# Fitting a nanobody to a polymer-forming cytoskeletal protein

How do you cover a patch of greasy strand side chains while also satisfying the charges and backbone groups around it? That is the problem at this site on a polymer-forming cytoskeletal protein from Deferribacterales, where phenylalanines and leucines lie close to loops carrying aspartate, lysine and asparagine. All structures and mutation effects here are computed predictions, not measurements.

Target sequence: MKGKDNNSIDAFLGKNTSFNGTLIFDGLVRIDGNFEGNIKTPDTLVIAGSGNVKAEIEAGDVKISGRFDGVISAKEKVELYKPAYVTGTINTPIFKVEEGVVFNGNCSMGGNSAKTIVTGKEEE

Starting nanobody: EVQLAESGGGLVEPGGSLRLSCAASGRIDGLLAMGWGRQAPGKQRELVATISSKGIAIYVDSVKGRFTISRDNAKNTVYLQMNSLKPEDTAVYYCNANDLLPGGETDSSWGQGTQVTVSS

The predicted pose of the binder on its target:
């Protein structure tokens, strides 16, 4: 990490804590502890190596070095870093996976595929 | 390393108020966040509230609207104002500090705890 990264972190859940609930914040959210529930940010979510998250996530970017189980919808990208262990579903236009990551699940890339309107006509 | 000194616990009746404080000393240049956890008899320690260096607070749902966390950066002190206290708030309350280390890891420190008892 570049020096002064704590200047960019807006909300933080620390190591050896547990939280069950919903987090809705603007800005960068970093989780180093245990989380279960829902997370929404238009910006970046970071799950650090000590993090253990079971959640539905809506975010701009998601970066994971820890454990995650659930559903991720990212508007920009999802990046998995060693030694991440991730299960579940990822929807994101860009998906990057570092060597040594475990990912068991499904990834859908290209969310503008040709079908969005079910009750109207499908157009491109 | 960070040393944490808690104060403000005590015995109070339901509906009452207490204010906890926790002063950090030692290596405090990199404190990313400070906060409070609590542990009731027979339960795991749970987060109560945390506040980042930017002043953004997170609360567990059971205390929202009743508890307020605040931070005095000049004194390196975090406070927890606890209002409308209920018997289920009875626990040992632990101060927490998270220091951001070079390289991006965090170092988490906990205080010795202060007892809060809410009973009629």
């Amino acid at each position: 990490m570049k020096g002064k990264d704590n200047n960019s972190i807006d909300a933080f859940l620390g190591k050896n804590t547990s939280f069950n609930g919903t987090l809705i914040f603007d800005g960068l959210v970093r989780i180093d502890g245990n989380f279960e529930g829902n997370i929404k940010t238009p910006d970046t979510l970071v799950i650090a190596g000590s993090g253990n998250v079971k959640a539905e996530i809506e975010a701009g970017d998601v970066k994971i070095s820890g454990r995650f189980d659930g559903v991720i919808s990212a508007k920009e990208k999802v990046e998995l870093y060693k030694p991440a262990y991730v299960t579940g579903t990822i929807n994101t236009p860009i998906f990057k996976v570092e060597e040594g990551v475990v990912f068991n699940g499904n990834c859908s890339m290209g969310g503008n595929s040709a079908k969005t309107i079910v009750t109207g006509k499908e157009e491109e | 390393e960070v040393q944490l000194a808690e104060s403000g616990g005590g015995l109070v009746e339901p509906g009452g108020s207490l204010r906890l404080s926790c002063a950090a000393s030692g290596r405090i240049d990199g404190l990313l966040a400070m906060g409070w956890g609590r542990q009731a008899p027979g339960k795991q320690r749970e987060l109560v509230a945390t506040i980042s260096s930017k002043g953004i607070a997170i609360y567990v749902d059971s205390v929202k609207g009743r508890f307020t966390i605040s931070r005095d950066n000049a004194k390196n002190t975090v406070y927890l104002q606890m209002n409308s206290l209920k018997p289920e708030d009875t626990a040992v309350y632990y101060c927490n500090a998270n220091d951001l280390l070079p390289g991006g890891e965090t170092d988490s420190s906990w205080g010795q705890g202060t007892q809060v008892t809410v009973s009629s």

Numbering is sequential along each chain, with no antibody scheme, and mutations are always in the binder. At the start, CDR2 covers target Leu13, Phe19, Leu23 and Phe25 and makes polar contacts with target Asp10. CDR1 and CDR3 share target Phe12, while CDR3 also reaches target Lys15, Arg30 and Asp32. Each design is built on the running best, initially this starting nanobody.

## CDR2 and the polar contacts of CDR3

Relative to the running best, p.Ser52His/p.Ile56Val/p.Tyr59Met greatly weakens the predicted association. Before these CDR2 mutations, binder Ser52 hydrogen-bonds to the backbone of target Asp10, Ile56 rests on target Asp10, Ala11 and Phe25, and Tyr59 grazes target Phe19. The mutant cannot be placed reliably. Histidine may be too bulky to take over serine's hydrogen bond, but this design cannot separate the three effects.

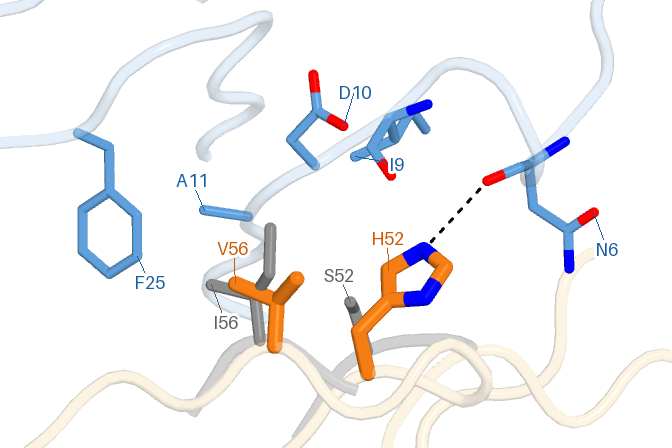
The p.Ser52His/p.Ile56Val sites near target Asp10, Ala11 and Phe25, with old side chains gray, new ones orange and target residues blue. Only one of the repeated predictions is pictured each time, with dashes for its possible hydrogen bonds; the text goes by what most predictions agree on, which may be fewer bonds.

In this model, p.Tyr59Phe/p.Thr106Ala/p.Ser108Val appears to leave the nanobody much worse at binding. Binder Tyr59 and Ser108 make only glancing contacts, but Thr106 in CDR3 lies against target Phe12 and hydrogen-bonds to target Asp32, while its backbone bonds to target Lys15. No dependable complex emerges. Losing the hydroxyl that serves Asp32 is a plausible cause, though the other mutations may contribute.

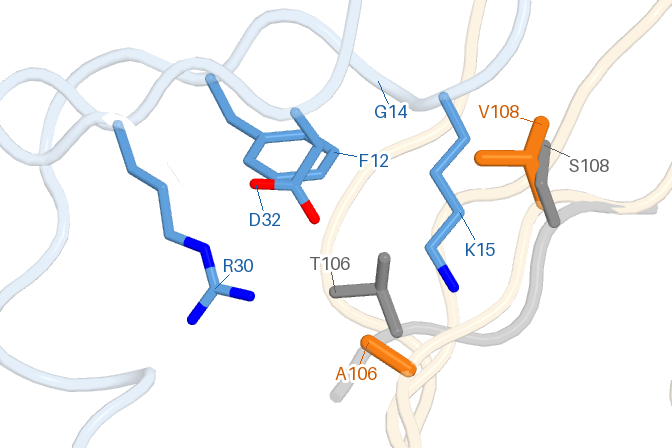
The p.Thr106Ala/p.Ser108Val mutations, overlaid on the earlier pose beside target Phe12, Lys15 and Asp32.

If p.Thr106Ser is introduced alone, binding is predicted to weaken sharply. Serine retains a hydroxyl that could serve target Asp32, yet the binder's placement becomes uncertain. In this background, threonine's methyl group may matter for contact with target Phe12 or for steadying the loop.

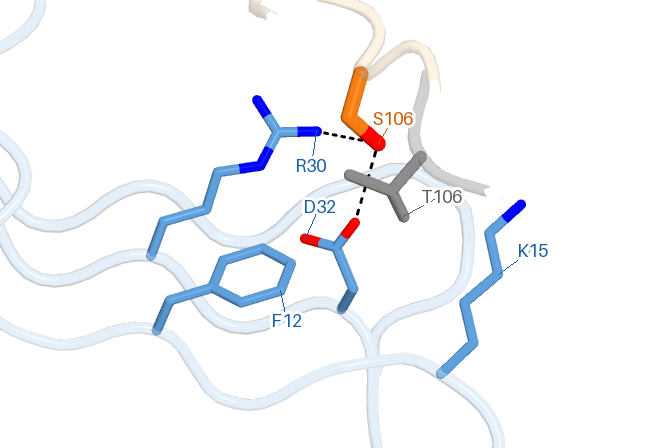
The p.Thr106Ser site with target Phe12, Lys15, Arg30 and Asp32.

Consider p.Thr106Ile, which greatly worsens modelled binding. Isoleucine keeps threonine's branching and offers hydrocarbon to target Phe12, but has no hydroxyl for target Asp32. There is again no trustworthy pose, so a branched, greasy side chain apparently is not enough.

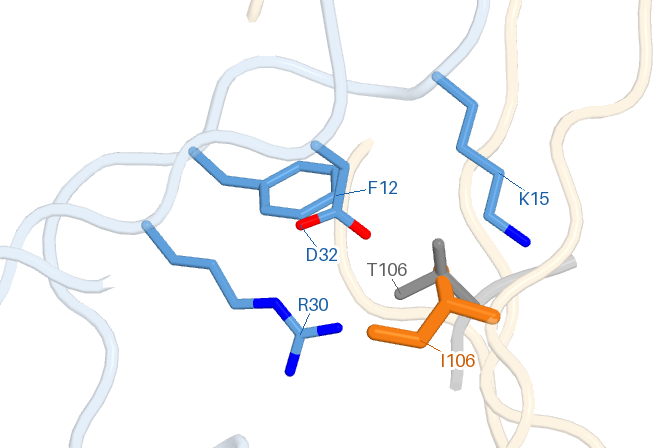
The p.Thr106Ile mutant superimposed on the earlier pose, near target Phe12 and Asp32.

Relative to the running best, p.Gly104Ser makes the computed interaction far weaker. Binder Gly104 in CDR3 uses its backbone to hydrogen-bond with target Arg30, and the serine version has no well-defined position on the target. Glycine permits backbone angles that other residues disfavor, and this turn may depend on them.

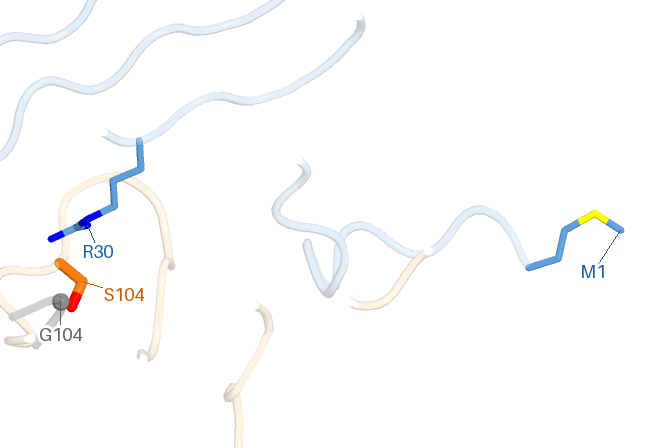
The p.Gly104Ser site with target Met1 and Arg30.

## Around target Phe19 and Phe12

On its own, p.Tyr59Met greatly strengthens the predicted association relative to the running best. Methionine only brushes target Phe19, as tyrosine does, and the salt bridge from binder Glu105 to target Lys15 disappears, so the contacts do not explain the gain. The mutation is carried forward. It also appears in the first design, which shows how a combination can hide a useful change.

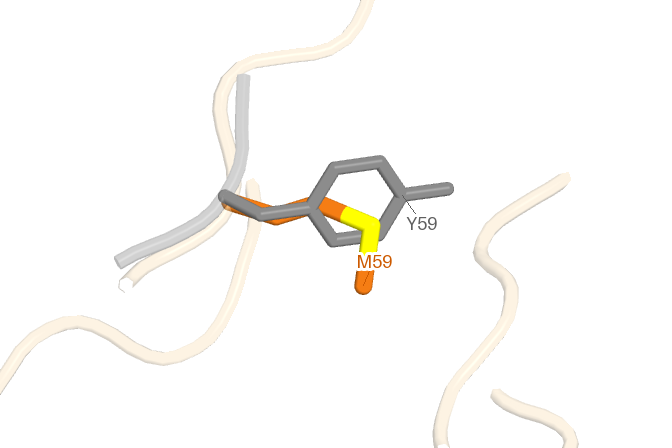
The p.Tyr59Met site, with no target residue near enough to be drawn.

In this model, p.Leu32Ile/p.Ser108Asp appears to leave the nanobody better at binding. In CDR1, Ile32 keeps leucine's contact with target Phe12 but loses target Ile9. In CDR3, Ser108 merely skims target Lys15, whereas Asp108 settles against target Lys15 and Asn16 and hydrogen-bonds to the latter. Binder Leu100 also regains contact with target Asn6. A carboxylate suits a neighborhood of amine and amide groups, although neither mutation is tested alone. Both join the running best.

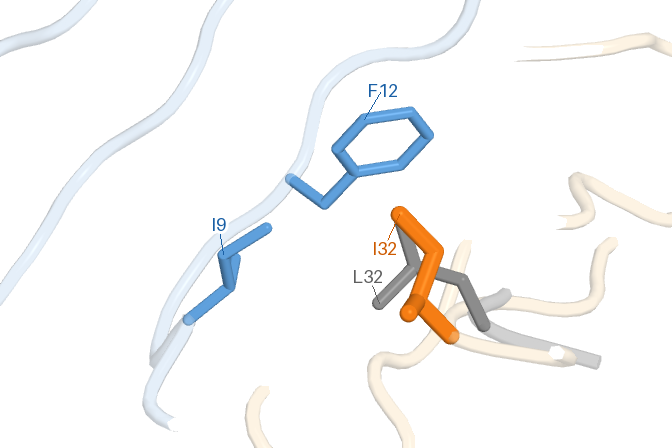
The p.Leu32Ile site beside target Ile9 and Phe12.

If p.Gly103Tyr/p.Thr106Glu is introduced into CDR3, binding is expected to weaken greatly. Binder Gly103 grazes target Met1, while Tyr103 finds no lasting partner. Glu106 still touches target Phe12 and hydrogen-bonds to target Lys15, but it puts a negative charge beside target Asp32, where threonine offers a hydrogen bond. Repulsion is a reasonable explanation, with the loss of a flexible glycine possibly adding to it.

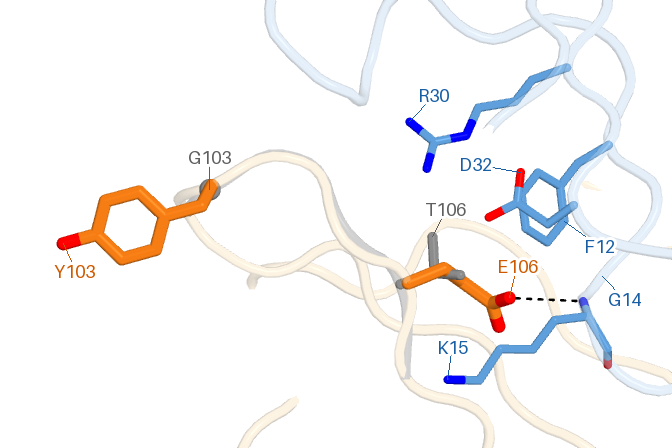
The p.Gly103Tyr/p.Thr106Glu sites with target Phe12, Lys15, Arg30 and Asp32.

Consider p.Thr50Ala/p.Ile56Gly/p.Leu100Ile, which severely worsens predicted binding. In the running best, Thr50 of CDR2 lightly touches target Phe12, Ile56 covers target Asp10, Ala11 and Phe25, and Leu100 of CDR3 meets target Asn6. The mutant has no convincing docked arrangement. Removing the whole side chain at binder position 56 probably costs packing, though the blame may be shared.

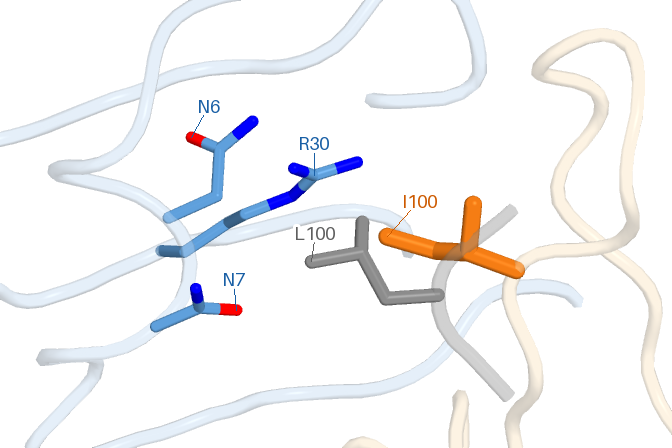
The p.Leu100Ile mutation laid over the earlier pose, near target Asn6, Asn7 and Arg30.

Relative to the running best, p.Asp29Ser/p.Gly30Asn/p.Thr106Ser makes the modelled interaction stronger. Binder positions 29 and 30 in CDR1 have no persistent target contact before or after. Ser106 gives up target Phe12 but keeps the backbone bond to target Lys15 and the hydrogen bond to target Asp32. Elsewhere, binder Ile32, Ile58 and Asn98 pick up target Ile9, Leu13 and Gly14, respectively. All three mutations are kept.

The same p.Thr106Ser is very damaging in the starting nanobody, so the need for that methyl group depends on context. The CDR1 changes or the mutations adopted earlier may compensate, and we cannot say that serine itself helps.

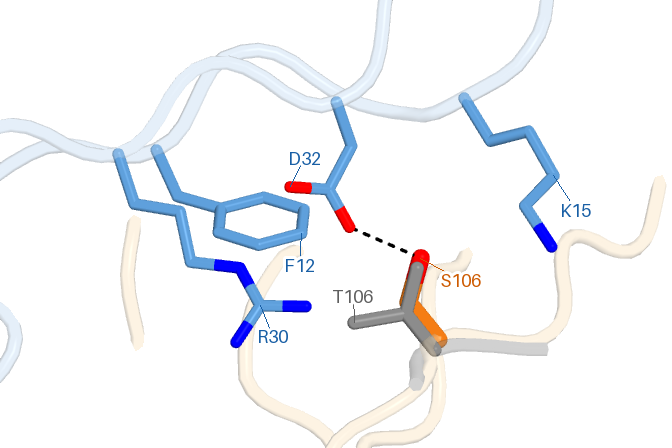
The p.Thr106Ser site among target Phe12, Lys15, Arg30 and Asp32.

## The hydrophobic strands and the Lys15–Asp32 edge

Compared with this running best, p.Ile58Tyr greatly weakens the computed association. Ile58 in CDR2 spans target Leu13, Phe19, Leu23 and Phe25, while tyrosine retains only Leu23 and Phe25. The nanobody shifts, and binder Lys54, Ile56 and Asn98 lose target Ile9, Ala11 and Gly14, respectively. The large, flat ring seems to fit this patch poorly. The salt bridge from binder Glu105 to target Lys15 returns without rescuing the design.

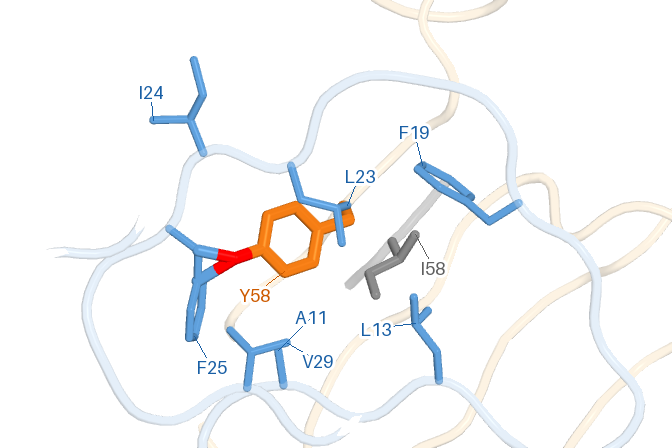
The p.Ile58Tyr site with target Leu13, Phe19, Leu23 and Phe25.

In this model, p.Ile32Val/p.Ala57Gln/p.Gly104Pro appears to make a much poorer binder. The shorter binder Val32 keeps target Ile9 but loses Phe12, and position 57 in CDR2 only skims target Phe25 either way. Pro104 loses the backbone bond to target Arg30 and instead grazes target Ser65 and Lys82. The pose moves, and binder Asn98 leaves target Gly14. Proline's rigid backbone and missing amide hydrogen could disrupt the turn, consistent with the earlier serine result, but lost CDR1 packing may matter too.

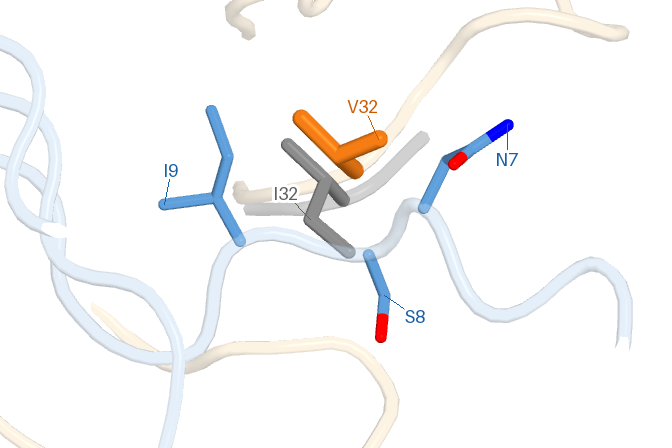
The p.Ile32Val site near target Asn7, Ser8 and Ile9, with the old binder overlaid on the new pose.

If p.Ser106Asp/p.Asp108Lys is introduced, predicted binding falls steeply. The original side chains hydrogen-bond to target Asp32 and Asn16, respectively, and the mutant gives no reliable structure to inspect. Judging from the earlier geometry, each mutation could bring like charges together: binder Asp106 beside target Asp32, and binder Lys108 beside target Lys15.

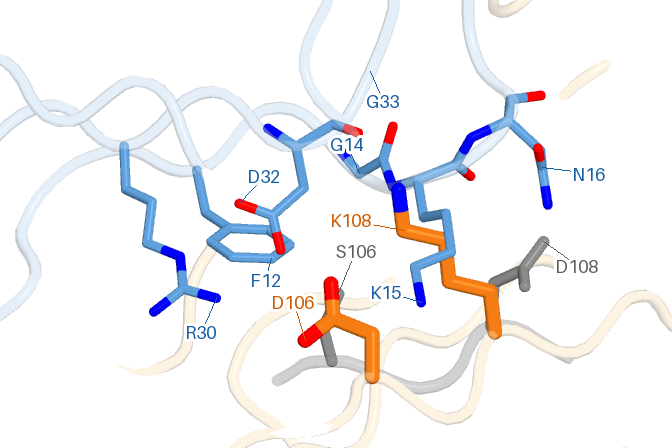
The p.Ser106Asp/p.Asp108Lys mutant placed on the earlier pose, with target Lys15, Asn16 and Asp32.

Consider p.Ser106Tyr, which makes modelled binding much worse. Locally it looks attractive, since tyrosine lies against target Phe12, Lys15 and Asp32 and hydrogen-bonds to Asp32 and the Lys15 backbone. However, the bond from its own backbone is gone, binder Ile32 and Lys54 lose target Ile9, and binder Ile58 loses target Leu13. Making room for the ring apparently loosens packing elsewhere.

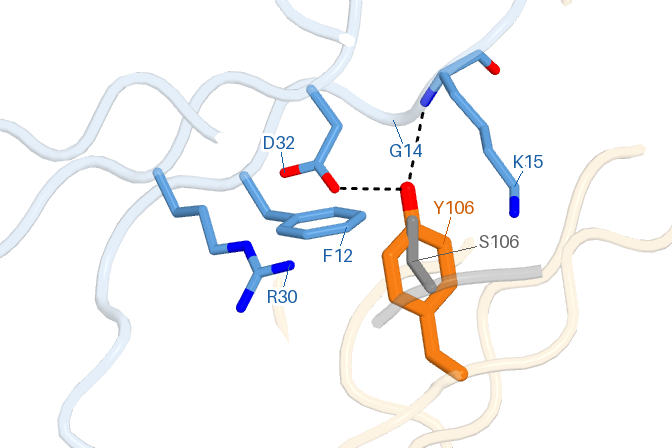
The p.Ser106Tyr site with target Phe12, Lys15 and Asp32.

Relative to the running best, p.Ile56Val makes the predicted interaction neither appreciably stronger nor weaker. Valine covers the same target residues, Asp10, Ala11 and Phe25, so isoleucine's extra carbon seems dispensable. The running best keeps Ile56. In hindsight, p.Ser52His becomes the main suspect in the first design, although the backgrounds differ.

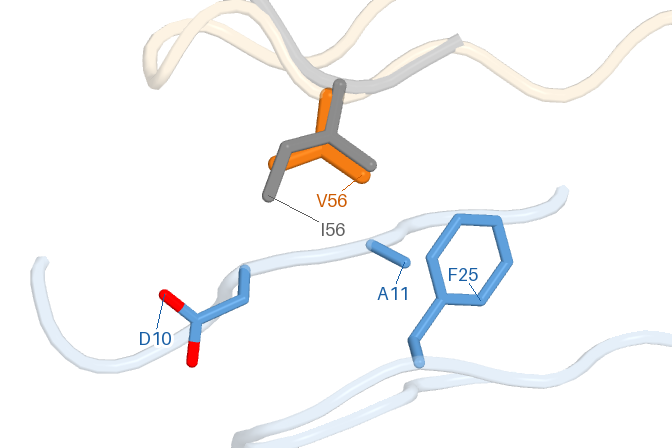
The p.Ile56Val site beside target Asp10, Ala11 and Phe25.

The combination p.Ile56Leu/p.Ile58Thr/p.Asn98Glu greatly weakens the modelled association. In the running best, both isoleucines cover the hydrophobic strands, while Asn98 of CDR3 sits on target Phe12 and Gly14 and hydrogen-bonds to the backbone of target Lys15. The mutant cannot be positioned with confidence. Altered branching at 56, a hydroxyl on the greasy patch at 58 and a longer, charged residue at 98 could each be responsible.

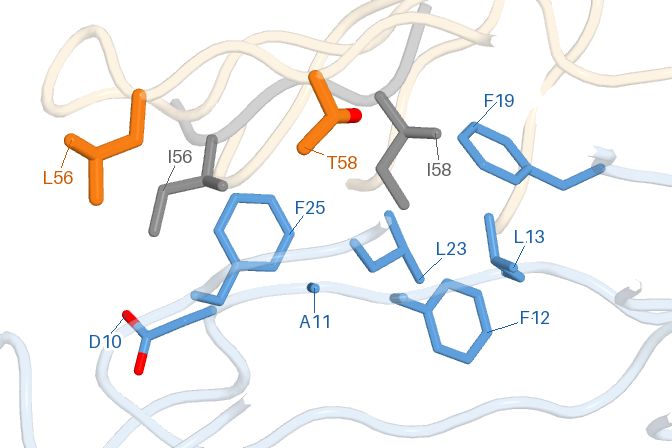
The p.Ile56Leu/p.Ile58Thr sites with target Ala11, Leu13, Phe19, Leu23 and Phe25.

In this model, p.Ile32Gln/p.Thr50Ala/p.Ser106Met appears to leave the nanobody far worse at binding. With no credible pose, we can reason only from the old contacts. Glutamine brings a polar amide to the position facing target Ile9 and Phe12, methionine lacks the hydroxyl for target Asp32, and alanine trims a marginal contact with target Phe12. The first two seem likelier causes, but none is isolated.

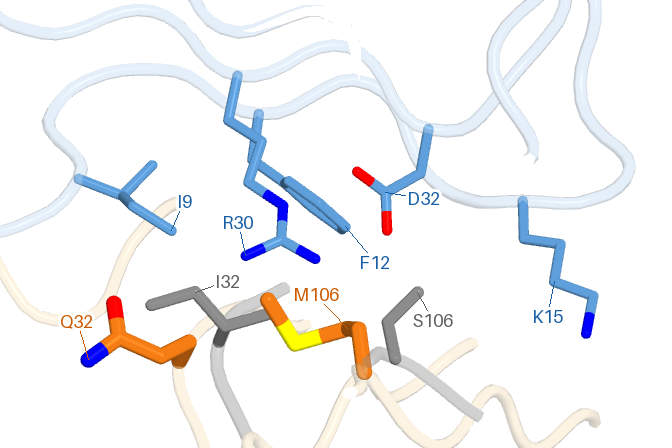
The p.Ile32Gln/p.Ser106Met sites with target Ile9, Phe12, Lys15 and Asp32.

If p.Glu105Asn is introduced, binding is expected to stay about the same. Either residue at this CDR3 position only brushes target Arg30. The running best already lacks the salt bridge to target Lys15, so removing the charge probably costs little. The mutation is not carried forward.

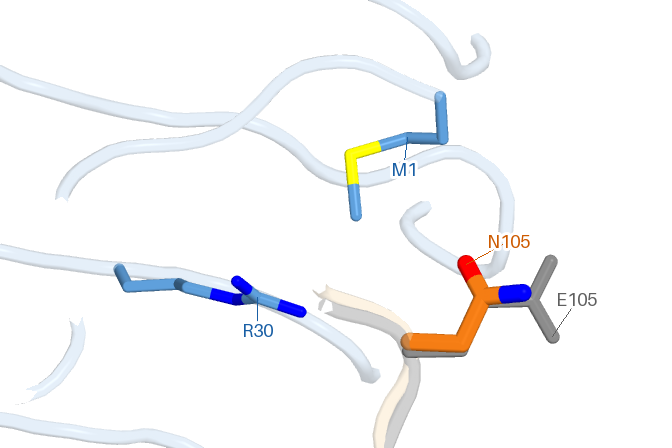
The p.Glu105Asn site with target Met1 and Arg30.

## The interface as a whole

The best design overall is p.Asp29Ser/p.Gly30Asn/p.Leu32Ile/p.Tyr59Met/p.Thr106Ser/p.Ser108Asp. It is predicted to bind far better than the starting nanobody, with a confidently modelled interface.

Final sequence: EVQLAESGGGLVEPGGSLRLSCAASGRISNLIAMGWGRQAPGKQRELVATISSKGIAIMVDSVKGRFTISRDNAKNTVYLQMNSLKPEDTAVYYCNANDLLPGGESDDSWGQGTQVTVSS

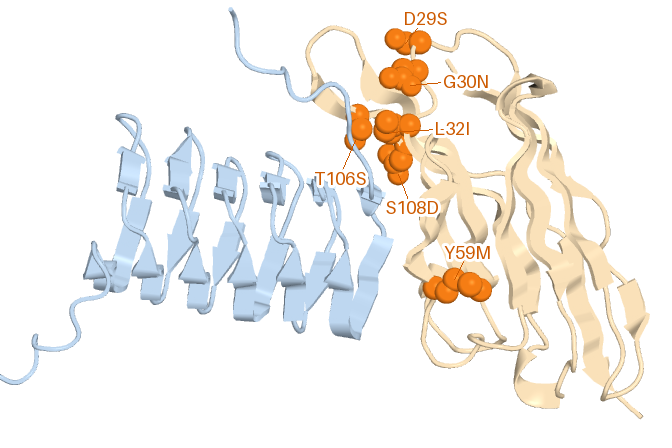
The whole final complex, with the target pale blue, the binder pale orange and side chains that differ from the start as orange spheres.

On the hydrophobic surface, the predictions favor compact, branched aliphatic side chains: binder Ile58 over target Leu13, Phe19, Leu23 and Phe25, isoleucine or valine at binder position 56, and binder Ile32 against target Ile9 and Phe12. Framework Leu47, Val60 and Trp110, which are never varied, extend the cover over target Thr17 and Phe19. Methionine is strongly favored over tyrosine at binder position 59, for reasons the contacts do not reveal.

At the polar edge, the favored designs have glycine at binder position 104, a small hydroxyl residue at 106 facing target Asp32 (threonine, or serine in a suitable background), and aspartate at 108 beside target Lys15 and Asn16. They also retain binder Ser52 and Lys54 at target Asp10, and binder Asn98 along the target backbone. The predictions argue against aromatic bulk at binder positions 58 and 106 and, less directly, against stripping the aliphatic contacts or making them polar, or placing like charges beside target Asp32 and Lys15.